How can a small protein grip a surface where oily and charged groups lie side by side? The target, a CBS domain-containing protein, presents helices and loops that mix aromatic and aliphatic side chains with arginine and lysine. A binder must cover the nonpolar patches without stranding a charge.

Target sequence: MTRVPITPLIRTQYLTLAPETPIRRATALLVESREAVAPVLHDDGQMVGLLTQKDCFRSALHASYYREWTGNVSDHMSRTVVFADANDDLIKLAEMFLAYPHRILPVCDAEQLVGLVHRSDILTELVRLG

Starting minibinder: SVLSPALQARLRRYFGKSKGFERYLDRLAAAPAAGESPQEVAEEAEEEEFEFEEEGDEELEFEILAEILEAVQ

Predicted starting complex, target first:
């Protein structure tokens, strides 16, 4: 079976955040952009975490009870990030989406973020090729 | 606390299938125990395990977030 590259499925336009961004602003950015996740990058471009809609929900509920937003992105983000390699094939990505409860995975090349892959795009491509 | 009863009902209806979420929200809504700060109550509630549904209406979730953003500056 010929390996099918994931390169055409990598989305390269998406929201990114800085670790020091206040969490309220980050939440507003995700809402305004309709992004369910945003990679968190240091100034040098290194991905250091991932902020998700779920992280924002927890922070927002806390703020609603205490009438204040506290902390920044780095206080709320996921630091253990599951990611794919740009050289992974379609089947590898399908296996990853079965193994983890994620709908969107960051894709890295030589440990540098190059984009995101959505489970729905992987599933659509699998159906197309079948 | 500042969540309206209507918003609380909306959250419970939407996330009702998520077993830990109702307990998490109830802990956040509960009055602090004597000598306990609101921050301590929130920290205890965050220790409750719950999982958001993988299948969700992202549009509705964003609408709820927008309501909270508007209510809390």
């Amino acid at each position: 079976m010929t390996r099918v590259p994931i390169t055409p499925l990598i989305r390269t336009q998406y929201l990114t955040l800085a670790p020091e961004t206040p969490i309220r602003r980050a939440t507003a950015l995700l809402v305004e952009s309709r992004e369910a996740v945003a990679p968190v990058l240091h100034d040098d471009g290194q991905m250091v975490g991932l902020l998700t809609q779920k992280d924002c929900f927890r922070s927002a509920l806390h703020a609603s009870y205490y009438r204040e937003w506290t902390g920044n992105v780095s206080d709320h983000m996921s630091r253990t990030v599951v990611f794919a390699d740009a050289n992974d094939d379609l089947i590898k990505l399908a296996e990853m989406f079965l193994a983890y409860p994620h709908r969107i995975l960051p894709v890295c090349d030589a440990e540098q973020l190059v984009g995101l892959v959505h489970r729905s795009d992987i599933l659509t491509e699998l159906v197309r090729l079948g | 606390s500042v969540l309206s009863p209507a918003l609380q009902a909306r959250l419970r209806r939407y996330f009702g299938k998520s077993k830990g979420f109702e307990r998490y929200l109830d802990r956040l809504a509960a009055a602090p125990a004597a000598g306990e700060s609101p921050q301590e109550v929130a920290e205890e509630a965050e220790e409750e395990e719950f999982e958001f549904e993988e299948e969700g209406d992202e549009e509705l979730e964003f609408e709820i977030l927008a309501e909270i953003l508007e209510a809390v500056q």

Every verdict on binding, like every structure here, comes from computation rather than measurement. Each candidate makes substitutions in the incumbent, the best binder so far, and is compared with it.

## Candidate 1

Glutamate goes in place of Leu60, which has no steady contact, and methionine in place of Glu61, which hydrogen-bonds to target Gln53 and rests against Phe57. Determine whether predicted binding rises.

Result: No, it stays about flat, and the incumbent remains. Met61 touches both target residues without the hydrogen bond, while Glu60 finds no partner. Nonpolar contact may offset the lost bond.

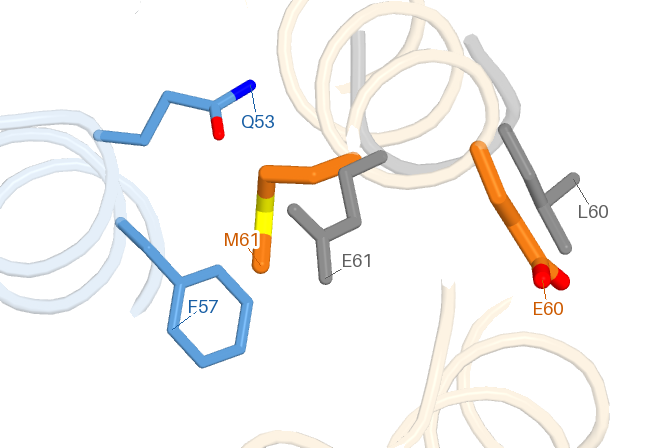
Methionine for Glu61 and glutamate for Leu60, with target Gln53 and Phe57; close-ups show old side chains gray, new ones orange and target residues blue. These views use one predicted model apiece and draw its polar contacts as dashes; the text follows the consensus of the predictions, so the two can differ.

## Candidate 2

Evaluate the predicted effect of methionine in place of Glu58, salt-bridged to target Arg103, and isoleucine in place of Leu65, which lies against target Val31 and Phe57.

Result: Predicted affinity decreases. The binder shifts, Met58 meets target Ala36 and Gln53, and Ile65 adds target Cys56 and Ala60. The lost salt bridge or isoleucine's different branching could be responsible.

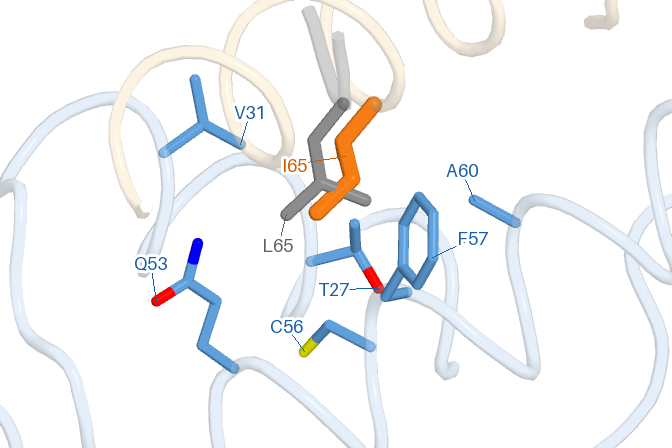
Isoleucine for Leu65, with target Val31, Cys56, Phe57 and Ala60.

## Candidate 3

Two loop positions change: phenylalanine in place of Leu3, which touches target Ser64, and valine in place of Gly56, which grazes target Arg103. How is the computed favourability of binding affected?

Result: It goes down, and no reliable bound arrangement emerges. The ring may be too bulky, or the loop may need glycine's flexibility.

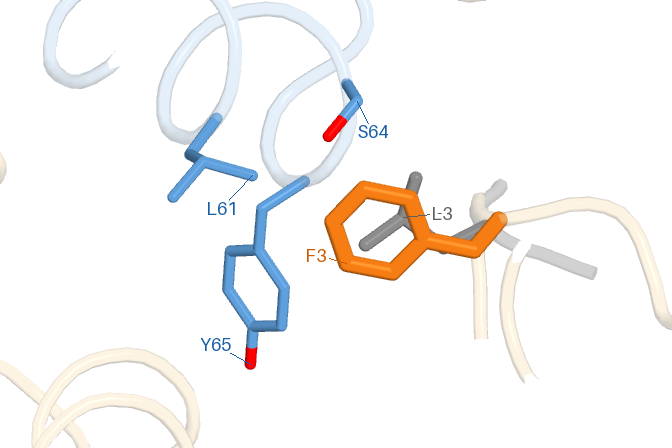
Phenylalanine for Leu3, with target Leu61, Ser64 and Tyr65.

## Candidate 4

In the second helix, Tyr24 contacts target Leu61 and Ala29 contacts target Tyr65. How is predicted binding affected by glutamine in place of Tyr24 and leucine in place of Ala29?

Result: Negatively. Neither newcomer holds a steady contact, which suggests that the original ring and small methyl group fit this surface better, though their shares cannot be separated.

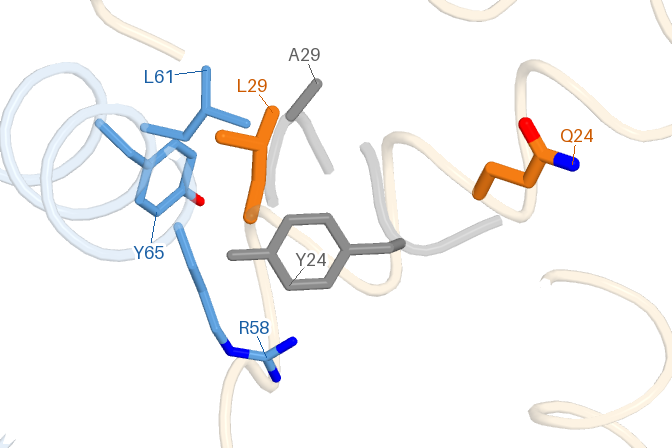
Glutamine for Tyr24 and leucine for Ala29, with target Arg58, Leu61 and Tyr65.

## Candidate 5

Phe52 lies against target Lys54 and Phe57, and Glu61 against target Gln53 and Phe57. With tyrosine in place of Phe52 and lysine in place of Glu61, is binding predicted to be more or less avid?

Result: Less avid, with no dependable placement on the target. Lys61 plausibly brings positive charge too near target Lys54 and Arg103, but the tyrosine may contribute.

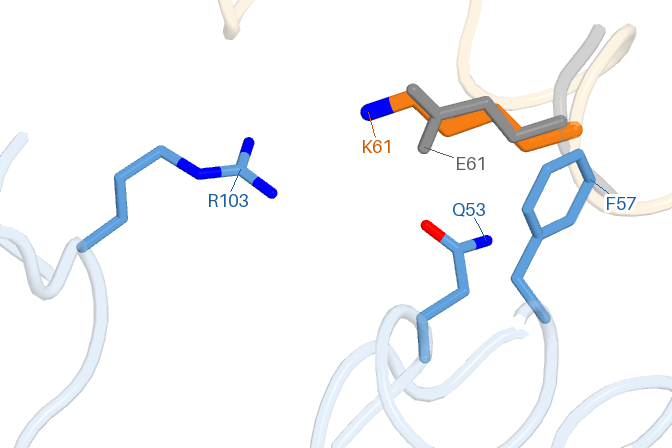
Lysine for Glu61, with target Gln53, Phe57 and Arg103.

## Candidate 6

Determine whether predicted binding rises with methionine in place of Tyr24, which contacts target Leu61, and glutamine in place of Leu65, which contacts target Val31 and Phe57.

Result: No, it falls steeply, and the binder's position becomes uncertain. An amide probably suits leucine's oily site poorly, and losing the Tyr24 ring may add to the cost.

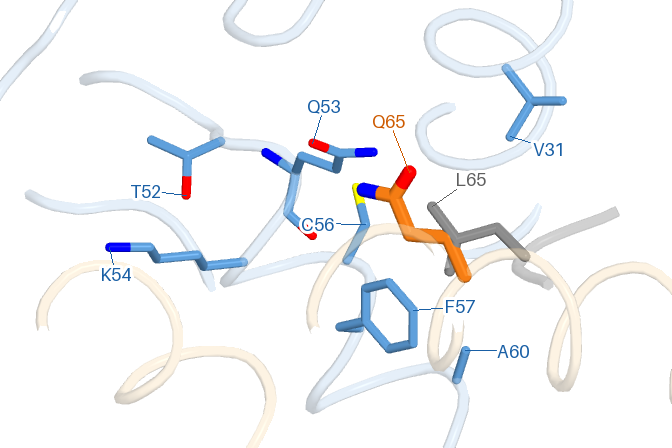
Glutamine for Leu65, laid onto the earlier design's pose, with target Val31, Cys56, Phe57 and Ala60.

## Candidate 7

Evaluate the predicted effect of valine in place of Phe50, which only brushes target Arg58, and lysine in place of Glu58, the partner of target Arg103.

Result: Predicted affinity decreases, leaving no trustworthy complex to inspect. Turning a salt bridge into a meeting of positive charges is the likelier cause, although valine is not tested alone.

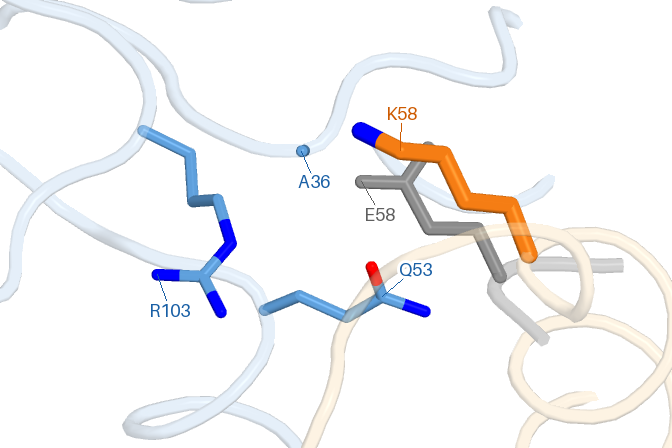
Lysine for Glu58, with target Ala36, Gln53 and Arg103.

## Candidate 8

Asparagine goes in place of Leu28, which touches target Leu61 and Tyr65, and aspartate in place of Glu55, salt-bridged to target Arg119. How is the computed favourability of binding affected?

Result: It is essentially unaffected, so the incumbent stays. Asn28 keeps only the Tyr65 contact, and the shorter Asp55 loses the bridge. Neither lost interaction appears essential here.

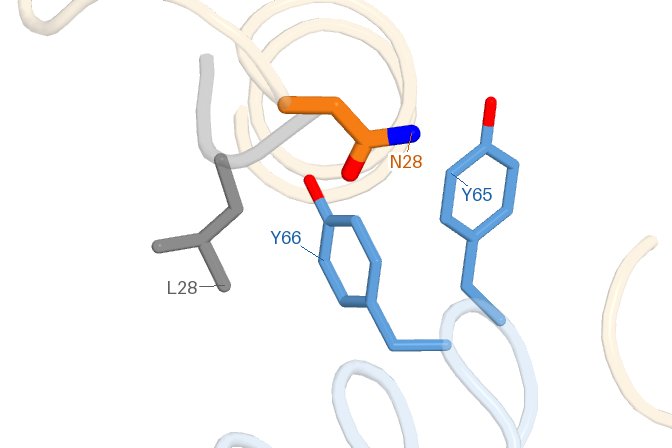
Asparagine for Leu28, the old binder laid onto the new pose, with target Tyr65 and Tyr66.

## Candidate 9

Val2 touches target Ser64 and Arg67, while Pro38 meets target Tyr66 through packing and a backbone hydrogen bond. How is predicted binding affected by glutamine in place of Val2 and phenylalanine in place of Pro38?

Result: Negatively, and the binder has no convincing position. A large ring may crowd Tyr66 where compact proline fits, or glutamine may replace valine's packing poorly.

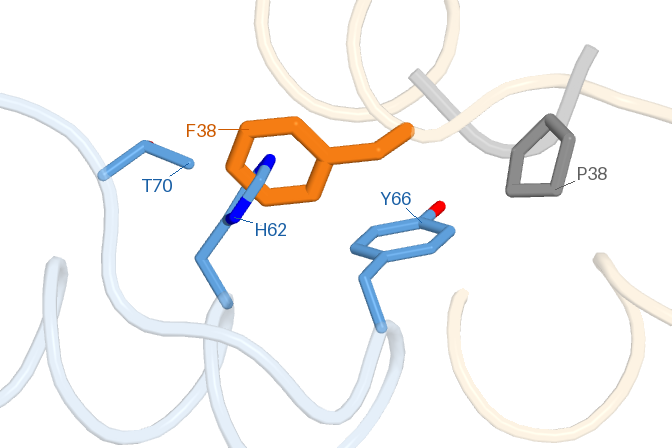
Phenylalanine for Pro38, laid onto the earlier design's pose, with target His62, Tyr66 and Thr70.

## Candidate 10

Consider isoleucine in place of Leu11, which skims target Phe57 and Leu61, and aspartate in place of Glu58, paired with target Arg103. Is binding predicted to be more or less avid?

Result: More avid, and this becomes the incumbent. Ile11 settles against target Leu61, and Asp58 keeps the salt bridge. Unlike methionine or lysine, aspartate preserves the negative charge this site seems to prefer, though either substitution could supply the gain.

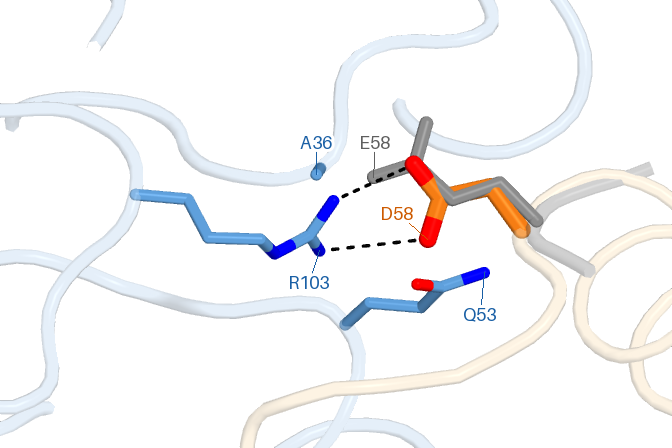
Aspartate for Glu58, with target Ala36, Gln53 and Arg103.

## Candidate 11

Gln8 has no steady contact, while Glu61 now touches target Gln53 and Phe57 and forms a salt bridge with Lys54. Determine whether predicted binding rises with methionine in place of both Gln8 and Glu61.

Result: Yes, it rises, and both substitutions carry forward. Met8 grazes target Tyr65, Met61 lies against target Gln53 and Phe57, and binder Ile11 and Phe21 also reach Phe57. Fuller nonpolar cover of that ring may help, but Met61 brings no gain in candidate 1, so context or Met8 probably matters.

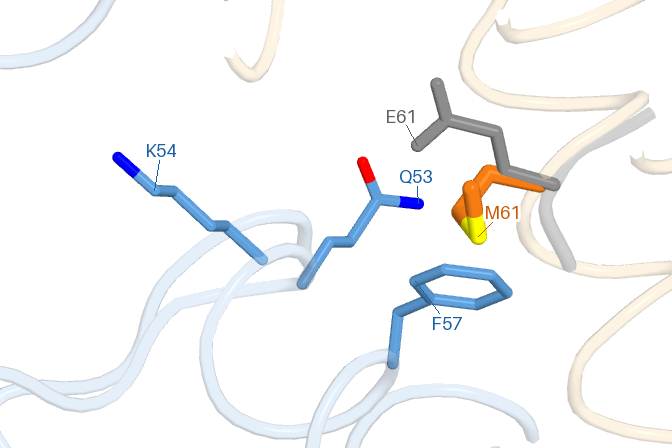
Methionine for Glu61, with target Gln53, Lys54 and Phe57.

## Candidate 12

Evaluate the predicted effect of glutamine in place of Leu25, which contacts target Leu61 and Tyr65, and arginine in place of Glu36, a loop residue just touching target Tyr66.

Result: Predicted affinity decreases. Gln25 only brushes Tyr65, Arg36 only brushes Tyr66, and binder Glu54 and Glu55 lose their bonds to target Arg103 and Arg119. Reduced packing and these distant losses may both count.

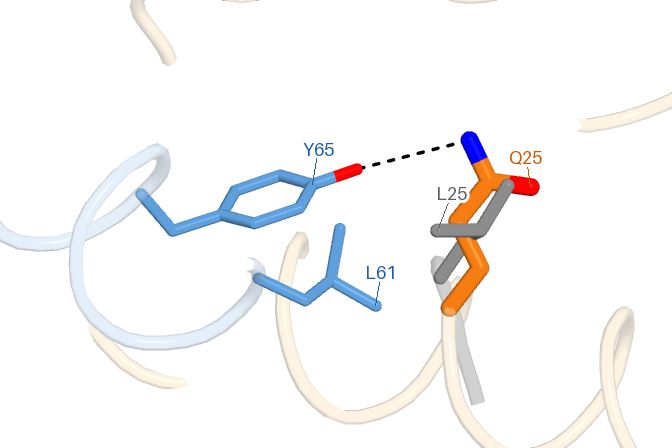
Glutamine for Leu25, with target Leu61 and Tyr65.

## Candidate 13

Arginine goes in place of Glu36, at the edge of target Tyr66, and leucine in place of Ala45, which has no steady contact. How is the computed favourability of binding affected?

Result: It goes up, making this the incumbent. Arg36 gains a backbone hydrogen bond with Tyr66, Leu45 grazes target His62, and binder Pro32 reaches target Tyr65. This edge seems better seated, but candidate 12 shows that Arg36 guarantees no gain.

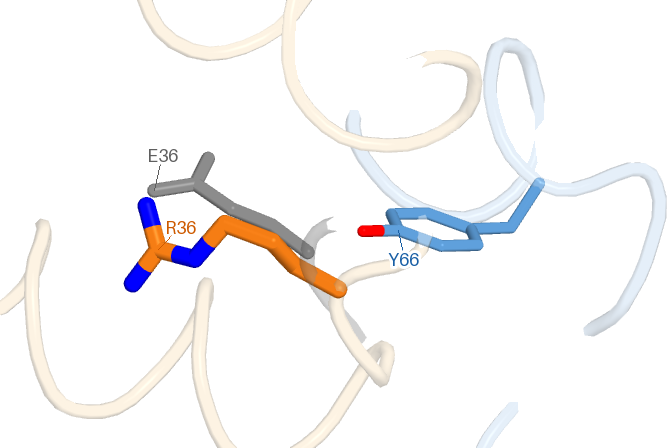
Arginine for Glu36, with target Tyr66.

## Candidate 14

How is predicted binding affected by glutamine in place of Leu25, now resting on target Leu61, and proline in place of Ser37, which skims target Tyr66?

Result: Hardly at all, and the incumbent stays. Gln25 hydrogen-bonds to target Tyr65, perhaps compensating for lost packing, while Pro37 remains marginal.

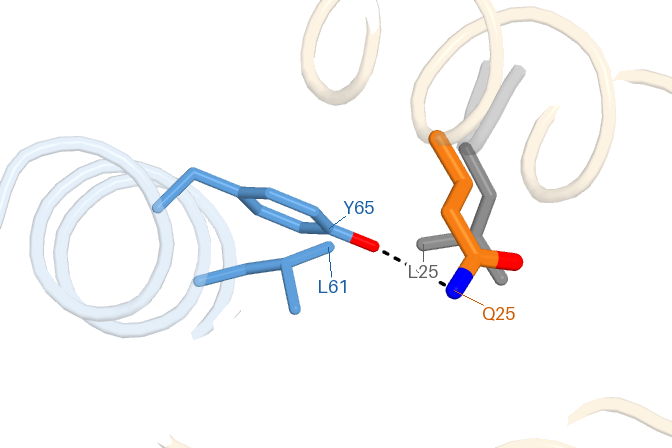
Glutamine for Leu25, with target Leu61 and Tyr65.

## Candidate 15

Take glutamine in place of Leu25, which touches target Leu61, and alanine in place of Glu55, paired with target Arg119. Is binding predicted to be more or less avid?

Result: Far less avid. Gln25 again bonds to target Tyr65, but Ala55 has no partner. Comparison with candidate 14 points toward alanine. Since Asp55 loses the same bridge harmlessly in candidate 8, the loop may need negative charge or polarity more than that particular pairing.

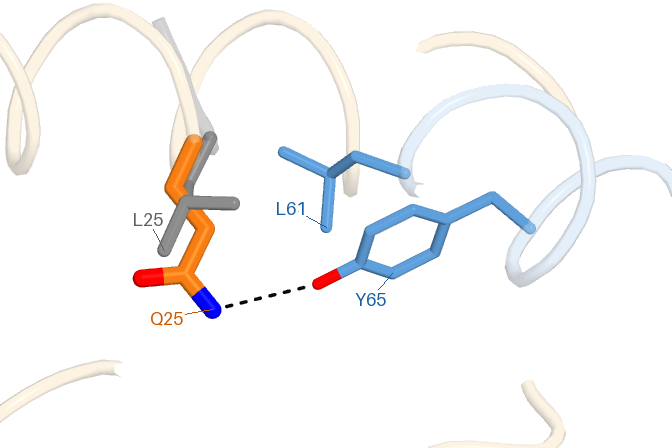
Glutamine for Leu25, with target Leu61 and Tyr65.

## Candidate 16

Determine whether predicted binding rises with proline in place of Ser37, barely reaching target Tyr66, and glutamate in place of Leu60, which lacks a steady contact.

Result: No, it stays about flat, and neither is kept. Pro37 still only grazes Tyr66 and Glu60 has no partner, so both positions appear peripheral.

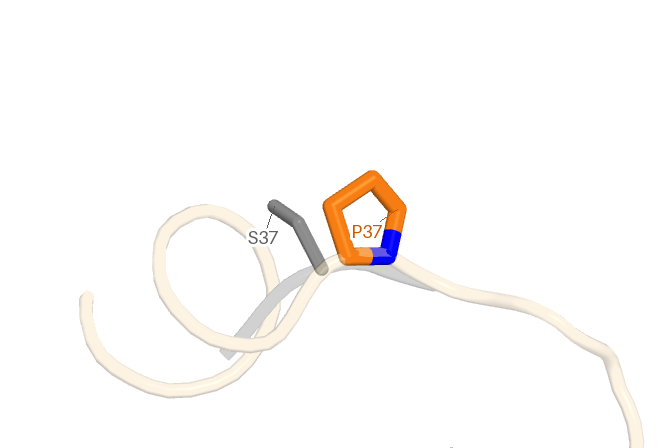
Proline for Ser37, with no target residue close enough to be drawn.

## Candidate 17

Evaluate the predicted effect of tyrosine in place of Glu49, a third-helix residue without steady contact, and tryptophan in place of Phe52, which now touches only target Lys54.

Result: Predicted affinity increases, giving a new incumbent. Tyr49 lies against target Lys54 and Arg58 and hydrogen-bonds to Asp55. Trp52 spans target Lys54, Phe57, Arg58 and Leu61, and both newcomers make backbone hydrogen bonds with Lys54. Broad rings likely suit the long lysine and arginine side chains, though the credit cannot be divided.

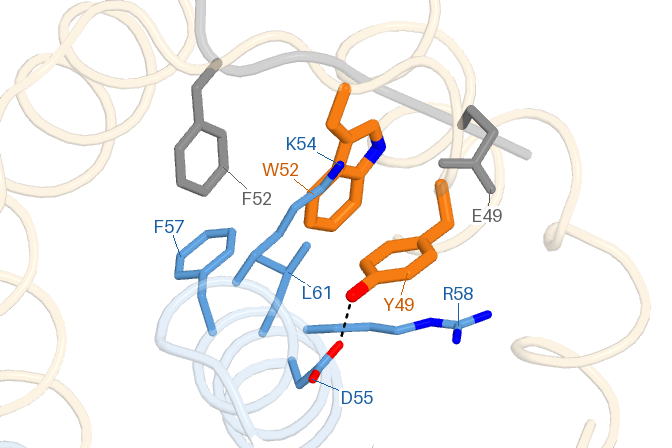
Tyrosine for Glu49 and tryptophan for Phe52, the old binder laid onto the new pose, with target Lys54, Asp55, Phe57, Arg58 and Leu61.

## Candidate 18

Leu28 contacts target Leu61, His62 and Tyr65, while Leu65 contacts target Thr27, Val31, Cys56 and Phe57. How is the computed favourability of binding affected by isoleucine in place of Leu28 and glycine in place of Leu65?

Result: It drops sharply, and no credible bound arrangement remains. Glycine probably leaves a cavity and loosens the fourth helix. Position 28 tolerates asparagine earlier, so suspicion falls mainly on Gly65.

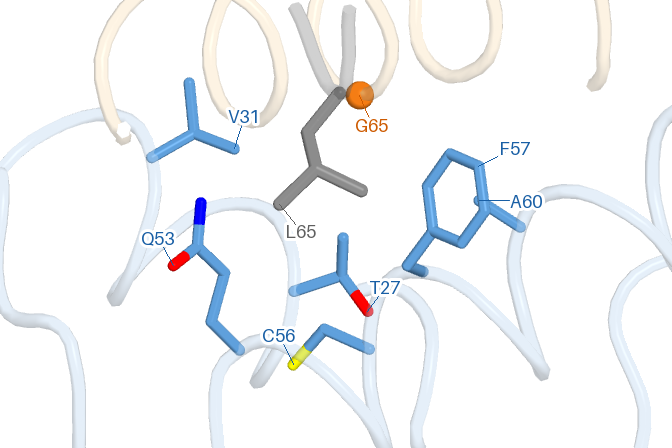
Glycine for Leu65, with target Thr27, Val31, Cys56 and Phe57.

## The best design

Candidate 17 is the overall best, predicted to bind far better than the starting design. It carries Met8, Ile11, Arg36, Leu45, Tyr49, Trp52, Asp58 and Met61.

Final sequence: SVLSPALMARIRRYFGKSKGFERYLDRLAAAPAAGRSPQEVAEELEEEYFEWEEEGDDELMFEILAEILEAVQ

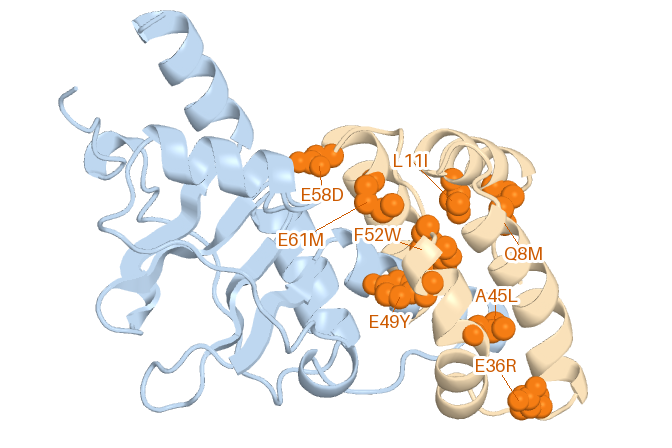
The whole final complex, target pale blue and binder pale orange, with side chains that differ from the start as orange spheres.

## What this target wants

The predictions favor a nonpolar core around target Phe57, supplied by binder Ile11, Phe15, Phe21, Trp52, Met61, Ile64 and Leu65. Binder Phe62, Ile68, Leu69 and Val72 extend it toward target Val31, Ala60 and Trp69, although those four are never varied. Position 65 appears to want leucine, since every candidate replacing it fares worse.

Around that core, the predictions favor an acid at binder position 58 facing target Arg103, an acid at 55, and tyrosine at 49 together with tryptophan at 52 against target Lys54 and Arg58. Binder Tyr24, Leu28, Ala29 and Pro38 cover the target stretch from Leu61 to Tyr66, while positions 37 and 60 seem tolerant.

With the caution that all substitutions come in pairs, the predictions argue against lysine at binder positions 58 or 61, alanine at 55, removing the ring at 24, adding bulk at 3 or 38, and above all glutamine or glycine at 65.